Mutating a nanobody against a potassium efflux protein

The target was a potassium efflux protein from Enterobacteriaceae, possibly a single domain of it. Its site comprised a helical surface rich in charged side chains and an adjoining loop.

Target sequence: MTDTTTRLVIRLGVAYGSDLEKVRKVLLKAATEHPRVMHEPMPEVFFTAFGASTLDHELRLYVRELRDRSRTVDELNRTIDQLCREKRHQHCL

Starting nanobody sequence: QVQLQESGGGLVQPGGSLRLSCTASESSDDIILMGWYRQISGKERELVARIYELTGNTDYSDSVKGRFTITRDNTKNTVYLQMNSLKRGDTAVYYCNALVFAGGRLVAIWGQGTQVTVSS

Computed backbone of the complex, before any changes:
Amino acid sequence: MTDTTTRLVIRLGVAYGSDLEKVRKVLLKAATEHPRVMHEPMPEVFFTAFGASTLDHELRLYVRELRDRSRTVDELNRTIDQLCREKRHQHCL
Amino acid sequence: QVQLQESGGGLVQPGGSLRLSCTASESSDDIILMGWYRQISGKERELVARIYELTGNTDYSDSVKGRFTITRDNTKNTVYLQMNSLKRGDTAVYYCNALVFAGGRLVAIWGQGTQVTVSS
């Protein structure tokens, strides 16, 4: 059957000059606190490339069921956006 | 590095209560969550309860809902697990756990465990 643990990858661009450790913490906090995101395997963040205008990152995580993918991505993007706005001095995206 | 100190385990009769506490060695916004797992003899470690630093939300396993309550005292950097209506099936080693941001990643930190024994 197709309702199995599903890996999600959320790709994000981070402004050059950003505090990358703070950005990573925000991403991991958002993922860990989301009710559908699994803690085992733990969420991870990778700095994947120097982009033309952004430092490219991936937030990698798992959800229990494939059908939860789109809602989870939507909710995580909203939470990440909110957390970045609250910091004011940090360009997460 | 964050370290966890547990206390409060012991021997109790069925229907009794215990309160576990776990203190983190330092206050930090790098602590993402704190909670409790247990290992029943012959079984894998399982979640009991946890509380999230950012939201204050809580998770409980189904086997303890309505009987156990996790709370946090931010002034003491301590979480408590109030265990009521204890059953023989709750006998286990209880481990405090924290998930901490360190070195750009999440790191799981564990206490040494405290024995809870429910027996008549």

Nothing was tested at the bench, and all structures and outcomes were computed predictions. Each mutant was made from and compared with the parent sequence, meaning the best binder up to that point. Mutations were always in the binder.

Mutant 1. Aspartate 29 to tyrosine in CDR1 was paired with glycine 104 to aspartate in CDR3. Asp29 had formed a salt bridge with target Lys25, and Gly104 a backbone hydrogen bond with target Arg24. The modelled interface deteriorated sharply, leaving no reliable pose. Losing the charge pair or placing an acid near target Glu21 could have been responsible.

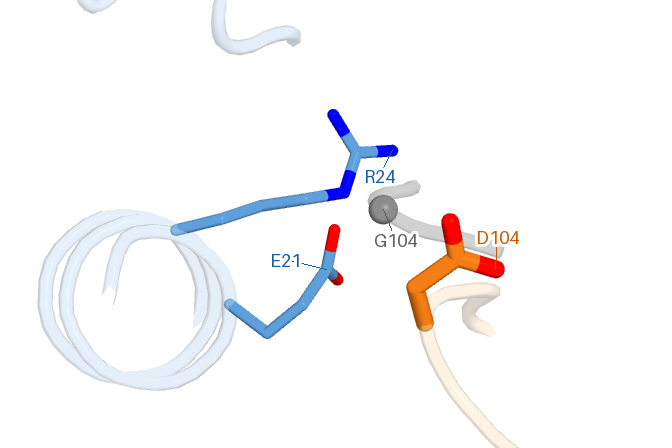
Glycine 104 to aspartate, with the old residue gray, the new one orange, and target Glu21 and Arg24 blue. The close-ups each come from a single predicted structure, whose polar contacts are dashed; only those that persist from model to model count as bonds in the text.

Mutant 2. Threonine 55 to asparagine changed a CDR2 residue that had rested against target Glu33 and made backbone and side-chain hydrogen bonds to it. A large deterioration followed, and the binder could not be placed with confidence. Asparagine also hydrogen-bonds, so threonine's branched shape may have mattered.

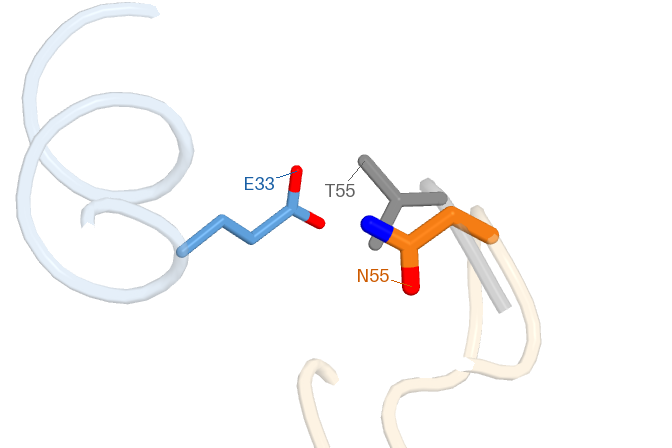
Threonine 55 to asparagine beside target Glu33.

Mutant 3. Aspartate 30 to asparagine in CDR1 accompanied leucine 54 to phenylalanine in CDR2. Asp30 had salt-bridged target Lys25, while Leu54 had touched target Glu33 and Leu83, with a backbone hydrogen bond to the glutamate. The modelled interface deteriorated. Asn30 made only a hydrogen bond to the lysine, and Phe54 added contact with target Lys29 but lost the backbone bond. Either loss might have contributed.

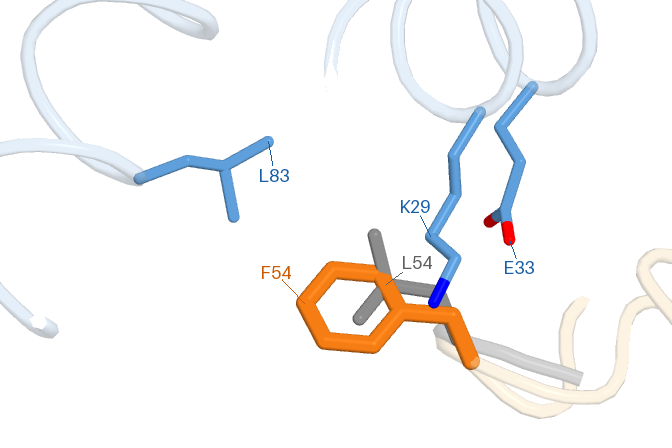
Leucine 54 to phenylalanine with target Lys29, Glu33 and Leu83.

Mutant 4. Leucine 106 to tyrosine replaced a CDR3 side chain nestled against target Leu28, Met42 and Pro43. The modelled interface deteriorated greatly, and no dependable pose emerged. The ring was probably too large for this hydrophobic patch.

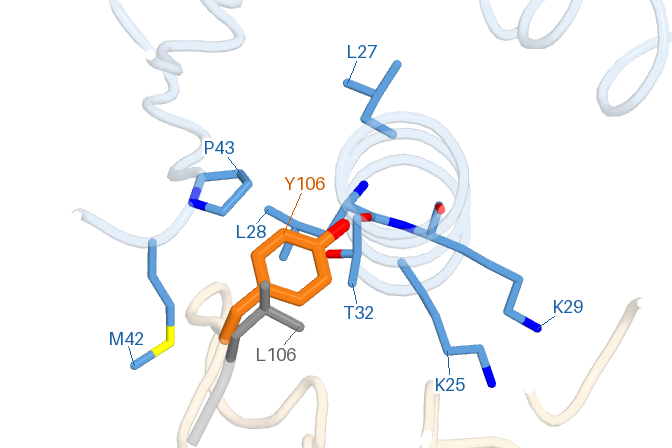
Leucine 106 to tyrosine, overlaid on the parent pose near target Leu28, Met42 and Pro43.

Mutant 5. Leucine 54 to glutamine put a polar group where leucine had met target Glu33 and Leu83. The modelled interface held about level, and the parent sequence was retained. Gln54 instead touched and hydrogen-bonded to target Lys29. Binder Thr55 lost its hydrogen bonds to target Glu33, but binder Asp29 and Tyr52 gained others to target Lys25 and Thr32, respectively, perhaps compensating.

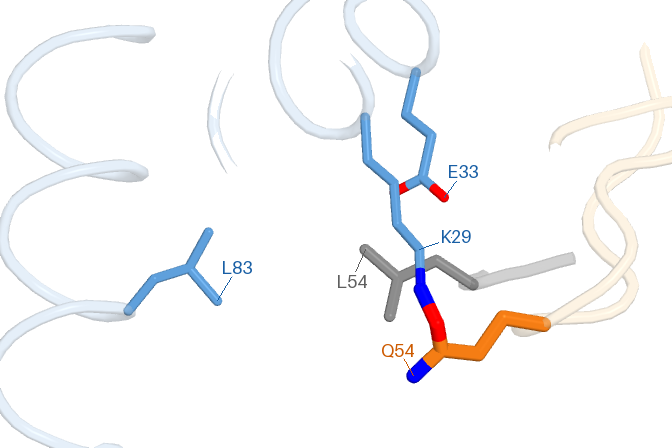
Leucine 54 to glutamine with target Lys29, Glu33 and Leu83.

Mutant 6. Leucine 99 to lysine altered a CDR3 residue lying against target Met42. The modelled interface improved, and this mutant became the parent sequence. Lys99 kept the methionine contact, while binder Leu33 newly reached target Thr32 and His39. Lysine's hydrocarbon stem plausibly stood in for leucine while bringing a positive charge near target Glu40.

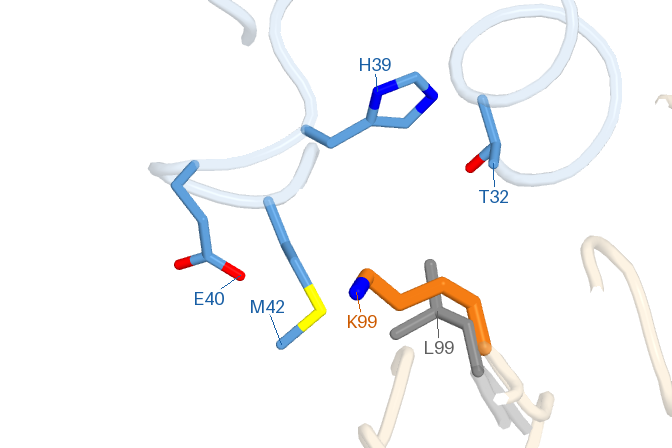
Leucine 99 to lysine with target Thr32, His39, Glu40 and Met42.

Mutant 7. Glycine 104 to tyrosine added a ring where the backbone had hydrogen-bonded to target Glu21 and Arg24. The deterioration was severe, with no trustworthy pose. Together with mutant 1, this suggested that the position needed glycine's small size or backbone freedom.

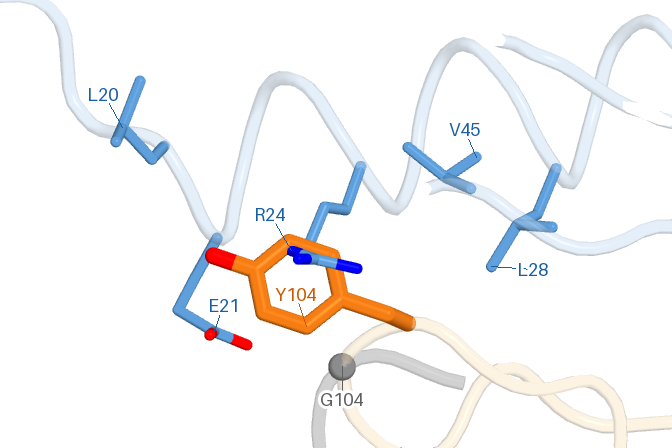
Glycine 104 to tyrosine, overlaid on the parent pose near target Glu21, Arg24 and Leu28.

Mutant 8. Isoleucine 32 to valine in CDR1 came with tyrosine 52 to aspartate in CDR2. Ile32 had contacted target Lys29 and Thr32, and Tyr52 target Glu33 and His39. The modelled interface deteriorated steeply, and the binder's placement became uncertain. Both side chains shrank, and the aspartate may have repelled target Glu33, but the effects were not separated.

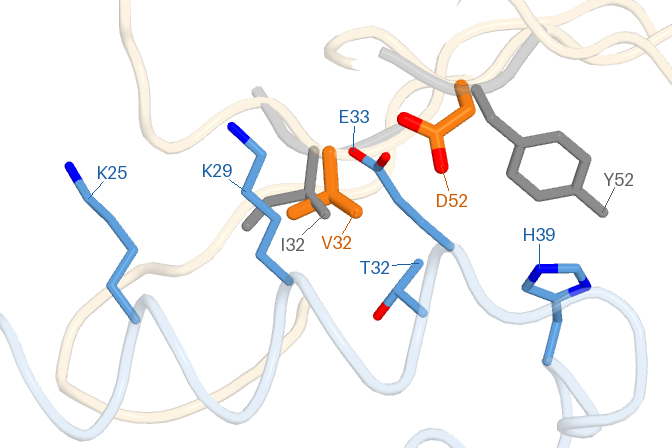
Isoleucine 32 to valine and tyrosine 52 to aspartate, overlaid on the parent pose near target Lys29, Thr32, Glu33 and His39.

Mutant 9. Leucine 106 to isoleucine moved the branch point of a side chain touching target Leu28 and Met42. The modelled interface deteriorated. Ile106 kept both partners, but binder Leu33 lost contact with target Thr32 and His39, while binder Asp29 gained a backbone hydrogen bond to target Lys29. The altered branching may have tilted the binder.

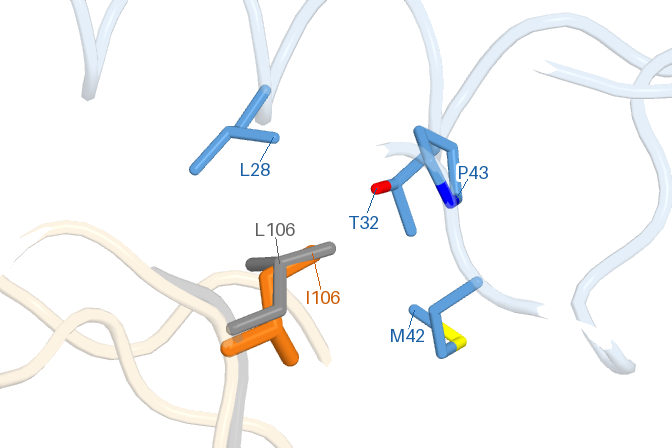
Leucine 106 to isoleucine with target Leu28, Thr32, Met42 and Pro43.

Mutant 10. Leucine 54 to phenylalanine was combined with glycine 103 to proline in CDR3. Leu54 had lain against target Glu33 and Leu83, whereas Gly103 had only grazed target Glu21. The modelled interface deteriorated heavily and no convincing pose remained. Proline may have distorted CDR3, although neither mutation was tested alone.

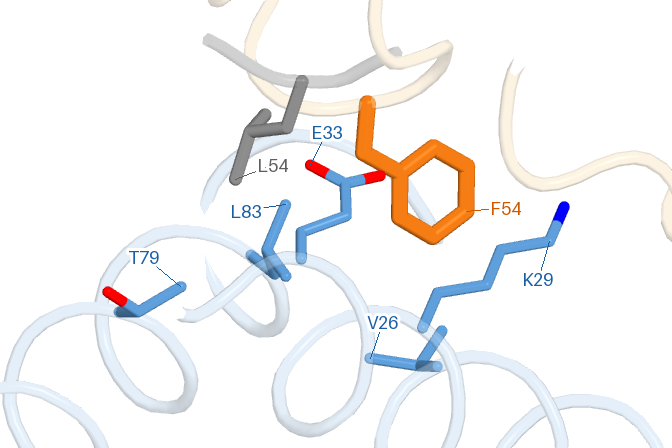
Leucine 54 to phenylalanine among target Val26, Lys29, Glu33, Thr79 and Leu83.

Mutant 11. Arginine 50 to tyrosine in CDR2 joined phenylalanine 101 to threonine in CDR3. Arg50 had touched and hydrogen-bonded to target His39, and Phe101 had covered target Arg24, Lys25 and Leu28. A major deterioration resulted, without a reliable pose. Threonine probably could not cover the helix as the ring had, though the arginine's replacement could also have mattered.

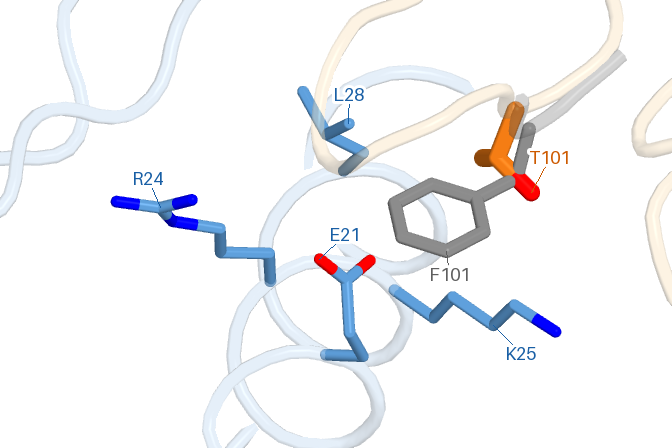
Phenylalanine 101 to threonine with target Glu21, Arg24, Lys25 and Leu28.

Mutant 12. Aspartate 30 to glutamine and glutamate 53 to alanine neutralized two acids. Asp30 had paired with target Lys25, and Glu53, in CDR2, with target Lys29 while sitting near the like-charged target Glu33. The modelled interface deteriorated drastically, leaving the pose unresolved. Giving up these salt bridges likely outweighed any relief from repulsion.

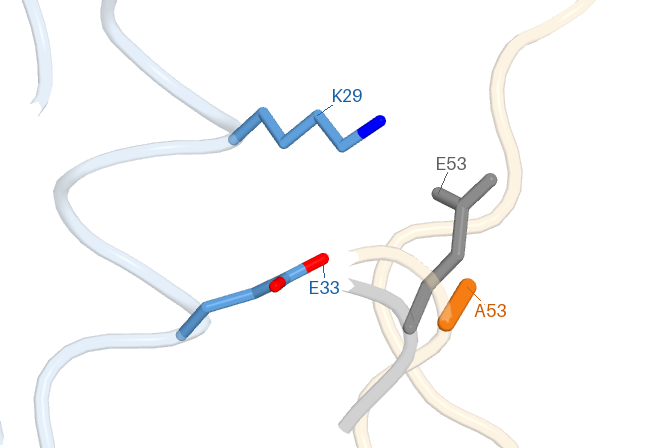
Glutamate 53 to alanine, overlaid on the parent pose near target Lys29 and Glu33.

Mutant 13. Leucine 54 to tyrosine revisited the position facing target Glu33 and Leu83. The modelled interface was essentially unchanged in quality, so the parent sequence stayed. Tyr54 preserved leucine's contacts, reached target Lys29 and hydrogen-bonded to target Glu86. The extra bond may merely have replaced one with water.

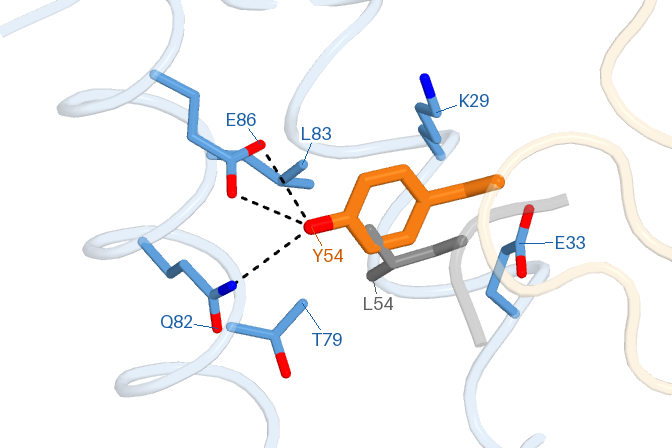
Leucine 54 to tyrosine with target Lys29, Glu33, Leu83 and Glu86.

Mutant 14. Tyrosine 52 to proline was made alongside glycine 103 to proline. Tyr52 had leaned on target Glu33 and His39, and Gly103 had brushed target Glu21. The modelled interface deteriorated greatly. Pro52 touched only the glutamate, Pro103 remained marginal, and binder Leu106 lost target Met42. Either the missing ring or the stiffened loops could have accounted for this.

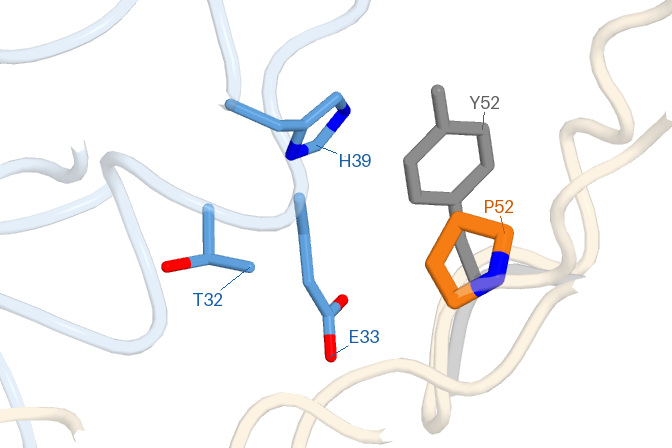
Tyrosine 52 to proline with target Thr32, Glu33 and His39.

Mutant 15. Isoleucine 32 to histidine was coupled with tyrosine 52 to lysine. Ile32 had met target Lys29 and Thr32, and Tyr52 target Glu33 and His39. The pair improved the modelled interface and entered the parent sequence. His32 additionally reached target Leu28, while Lys52 lay against target Glu33 and hydrogen-bonded to its backbone. Binder Tyr37 gained a hydrogen bond to target Glu40, though contacts of binder Leu54 with target Leu83 and binder Leu106 with target Met42 disappeared. Broader helix coverage or a positive charge near the glutamate may have helped.

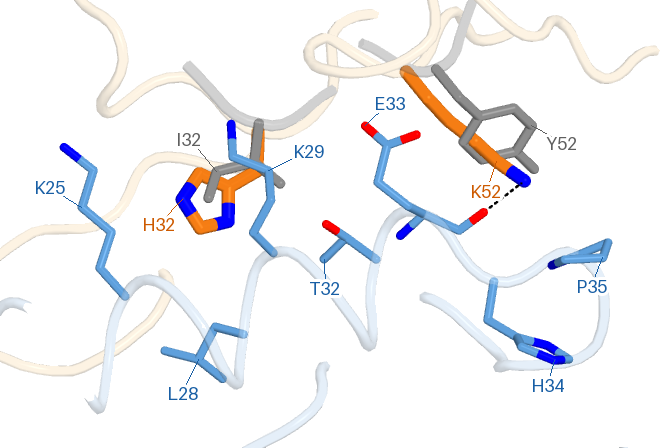
Isoleucine 32 to histidine and tyrosine 52 to lysine with target Leu28, Lys29, Thr32 and Glu33.

Mutant 16. Glutamate 53 to tyrosine accompanied alanine 102 to serine in CDR3. In this parent, Glu53 had made a backbone hydrogen bond to target Glu33, and Ala102 had lacked a consistent partner. The modelled interface neither improved nor deteriorated appreciably, and neither mutation was kept. Tyr53 retained the bond and Ser102 stayed unengaged. With no salt bridge at position 53 in this parent, there was perhaps little to lose.

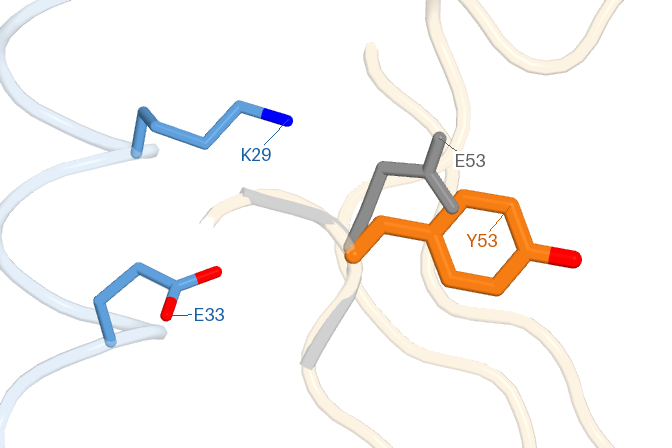
Glutamate 53 to tyrosine beside target Lys29 and Glu33.

Mutant 17. Histidine 32 to phenylalanine came with lysine 52 to tyrosine, a reversion. His32 had touched target Leu28, Lys29 and Thr32, and Lys52 target Glu33. The modelled interface improved, making this the parent sequence. Phe32 extended to target Lys25, while Tyr52 contacted target Thr32 and Glu33 and hydrogen-bonded to target His39, a bond binder Arg50 lost. Binder Glu53 regained its salt bridge, and binder Leu106 again reached target Met42 and Pro43. The nonpolar ring probably suited the leucine and lysine stems of the target helix.

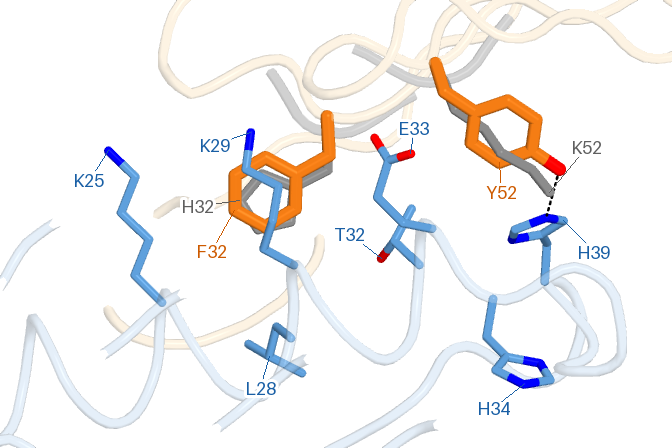
Histidine 32 to phenylalanine and lysine 52 to tyrosine with target Lys25, Leu28, Lys29, Thr32, Glu33 and His39.

Mutant 18. Arginine 105 to proline changed a CDR3 residue that had only skimmed target Leu28. The modelled interface deteriorated severely. Pro105 made no lasting contact, and binder Gly104 and Thr55 lost hydrogen bonds to target Arg24 and Glu33, respectively. Proline likely bent the loop and shifted the binder.

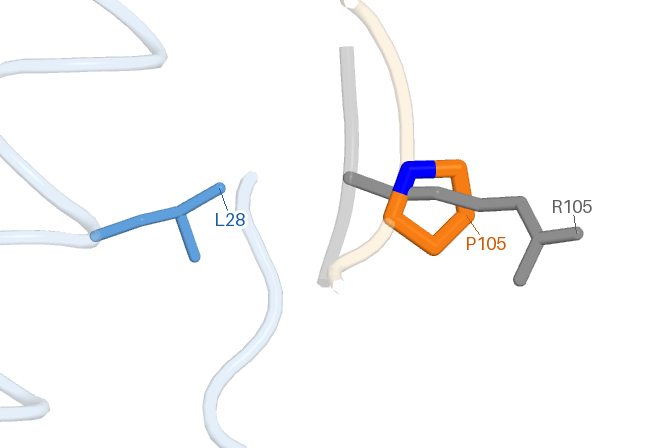
Arginine 105 to proline beside target Leu28.

The best design was mutant 17, whose modelled interface was confidently predicted and greatly improved over the start. Its net mutations were isoleucine 32 to phenylalanine and leucine 99 to lysine. Only Phe32 distinguished it from mutant 6, which tied the gain between those designs to that residue.

Final nanobody sequence: QVQLQESGGGLVQPGGSLRLSCTASESSDDIFLMGWYRQISGKERELVARIYELTGNTDYSDSVKGRFTITRDNTKNTVYLQMNSLKRGDTAVYYCNAKVFAGGRLVAIWGQGTQVTVSS

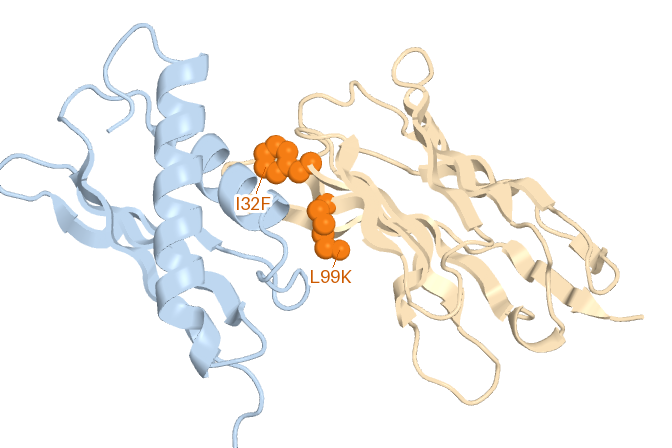
The final complex, with the target pale blue, the binder pale orange and side chains differing from the start as orange spheres.

Overall, the predictions favored hydrophobic packing around target Leu28, bordered by complementary charges. Binder Phe32 and Phe101 covered the helix with aromatic rings, and leucine was preferred to isoleucine or tyrosine at 106. Binder Lys99 combined packing against target His39 and Met42 with a salt bridge to target Glu40 in the final model. Acids at binder positions 29, 30 and 53 paired with target Lys25 and Lys29, although none was mutated alone. Around target Glu33, the favored binder had threonine at 55 and tyrosine at 52, with lysine at 52 also accommodated alongside His32. Position 54 accepted leucine, glutamine or tyrosine.

The predictions argued against replacing binder Gly104 or putting proline at 105. Less directly, through paired mutations, they also disfavored proline at 52 or 103, an acid at 52, a small residue at 101 and removal of the CDR1 acids.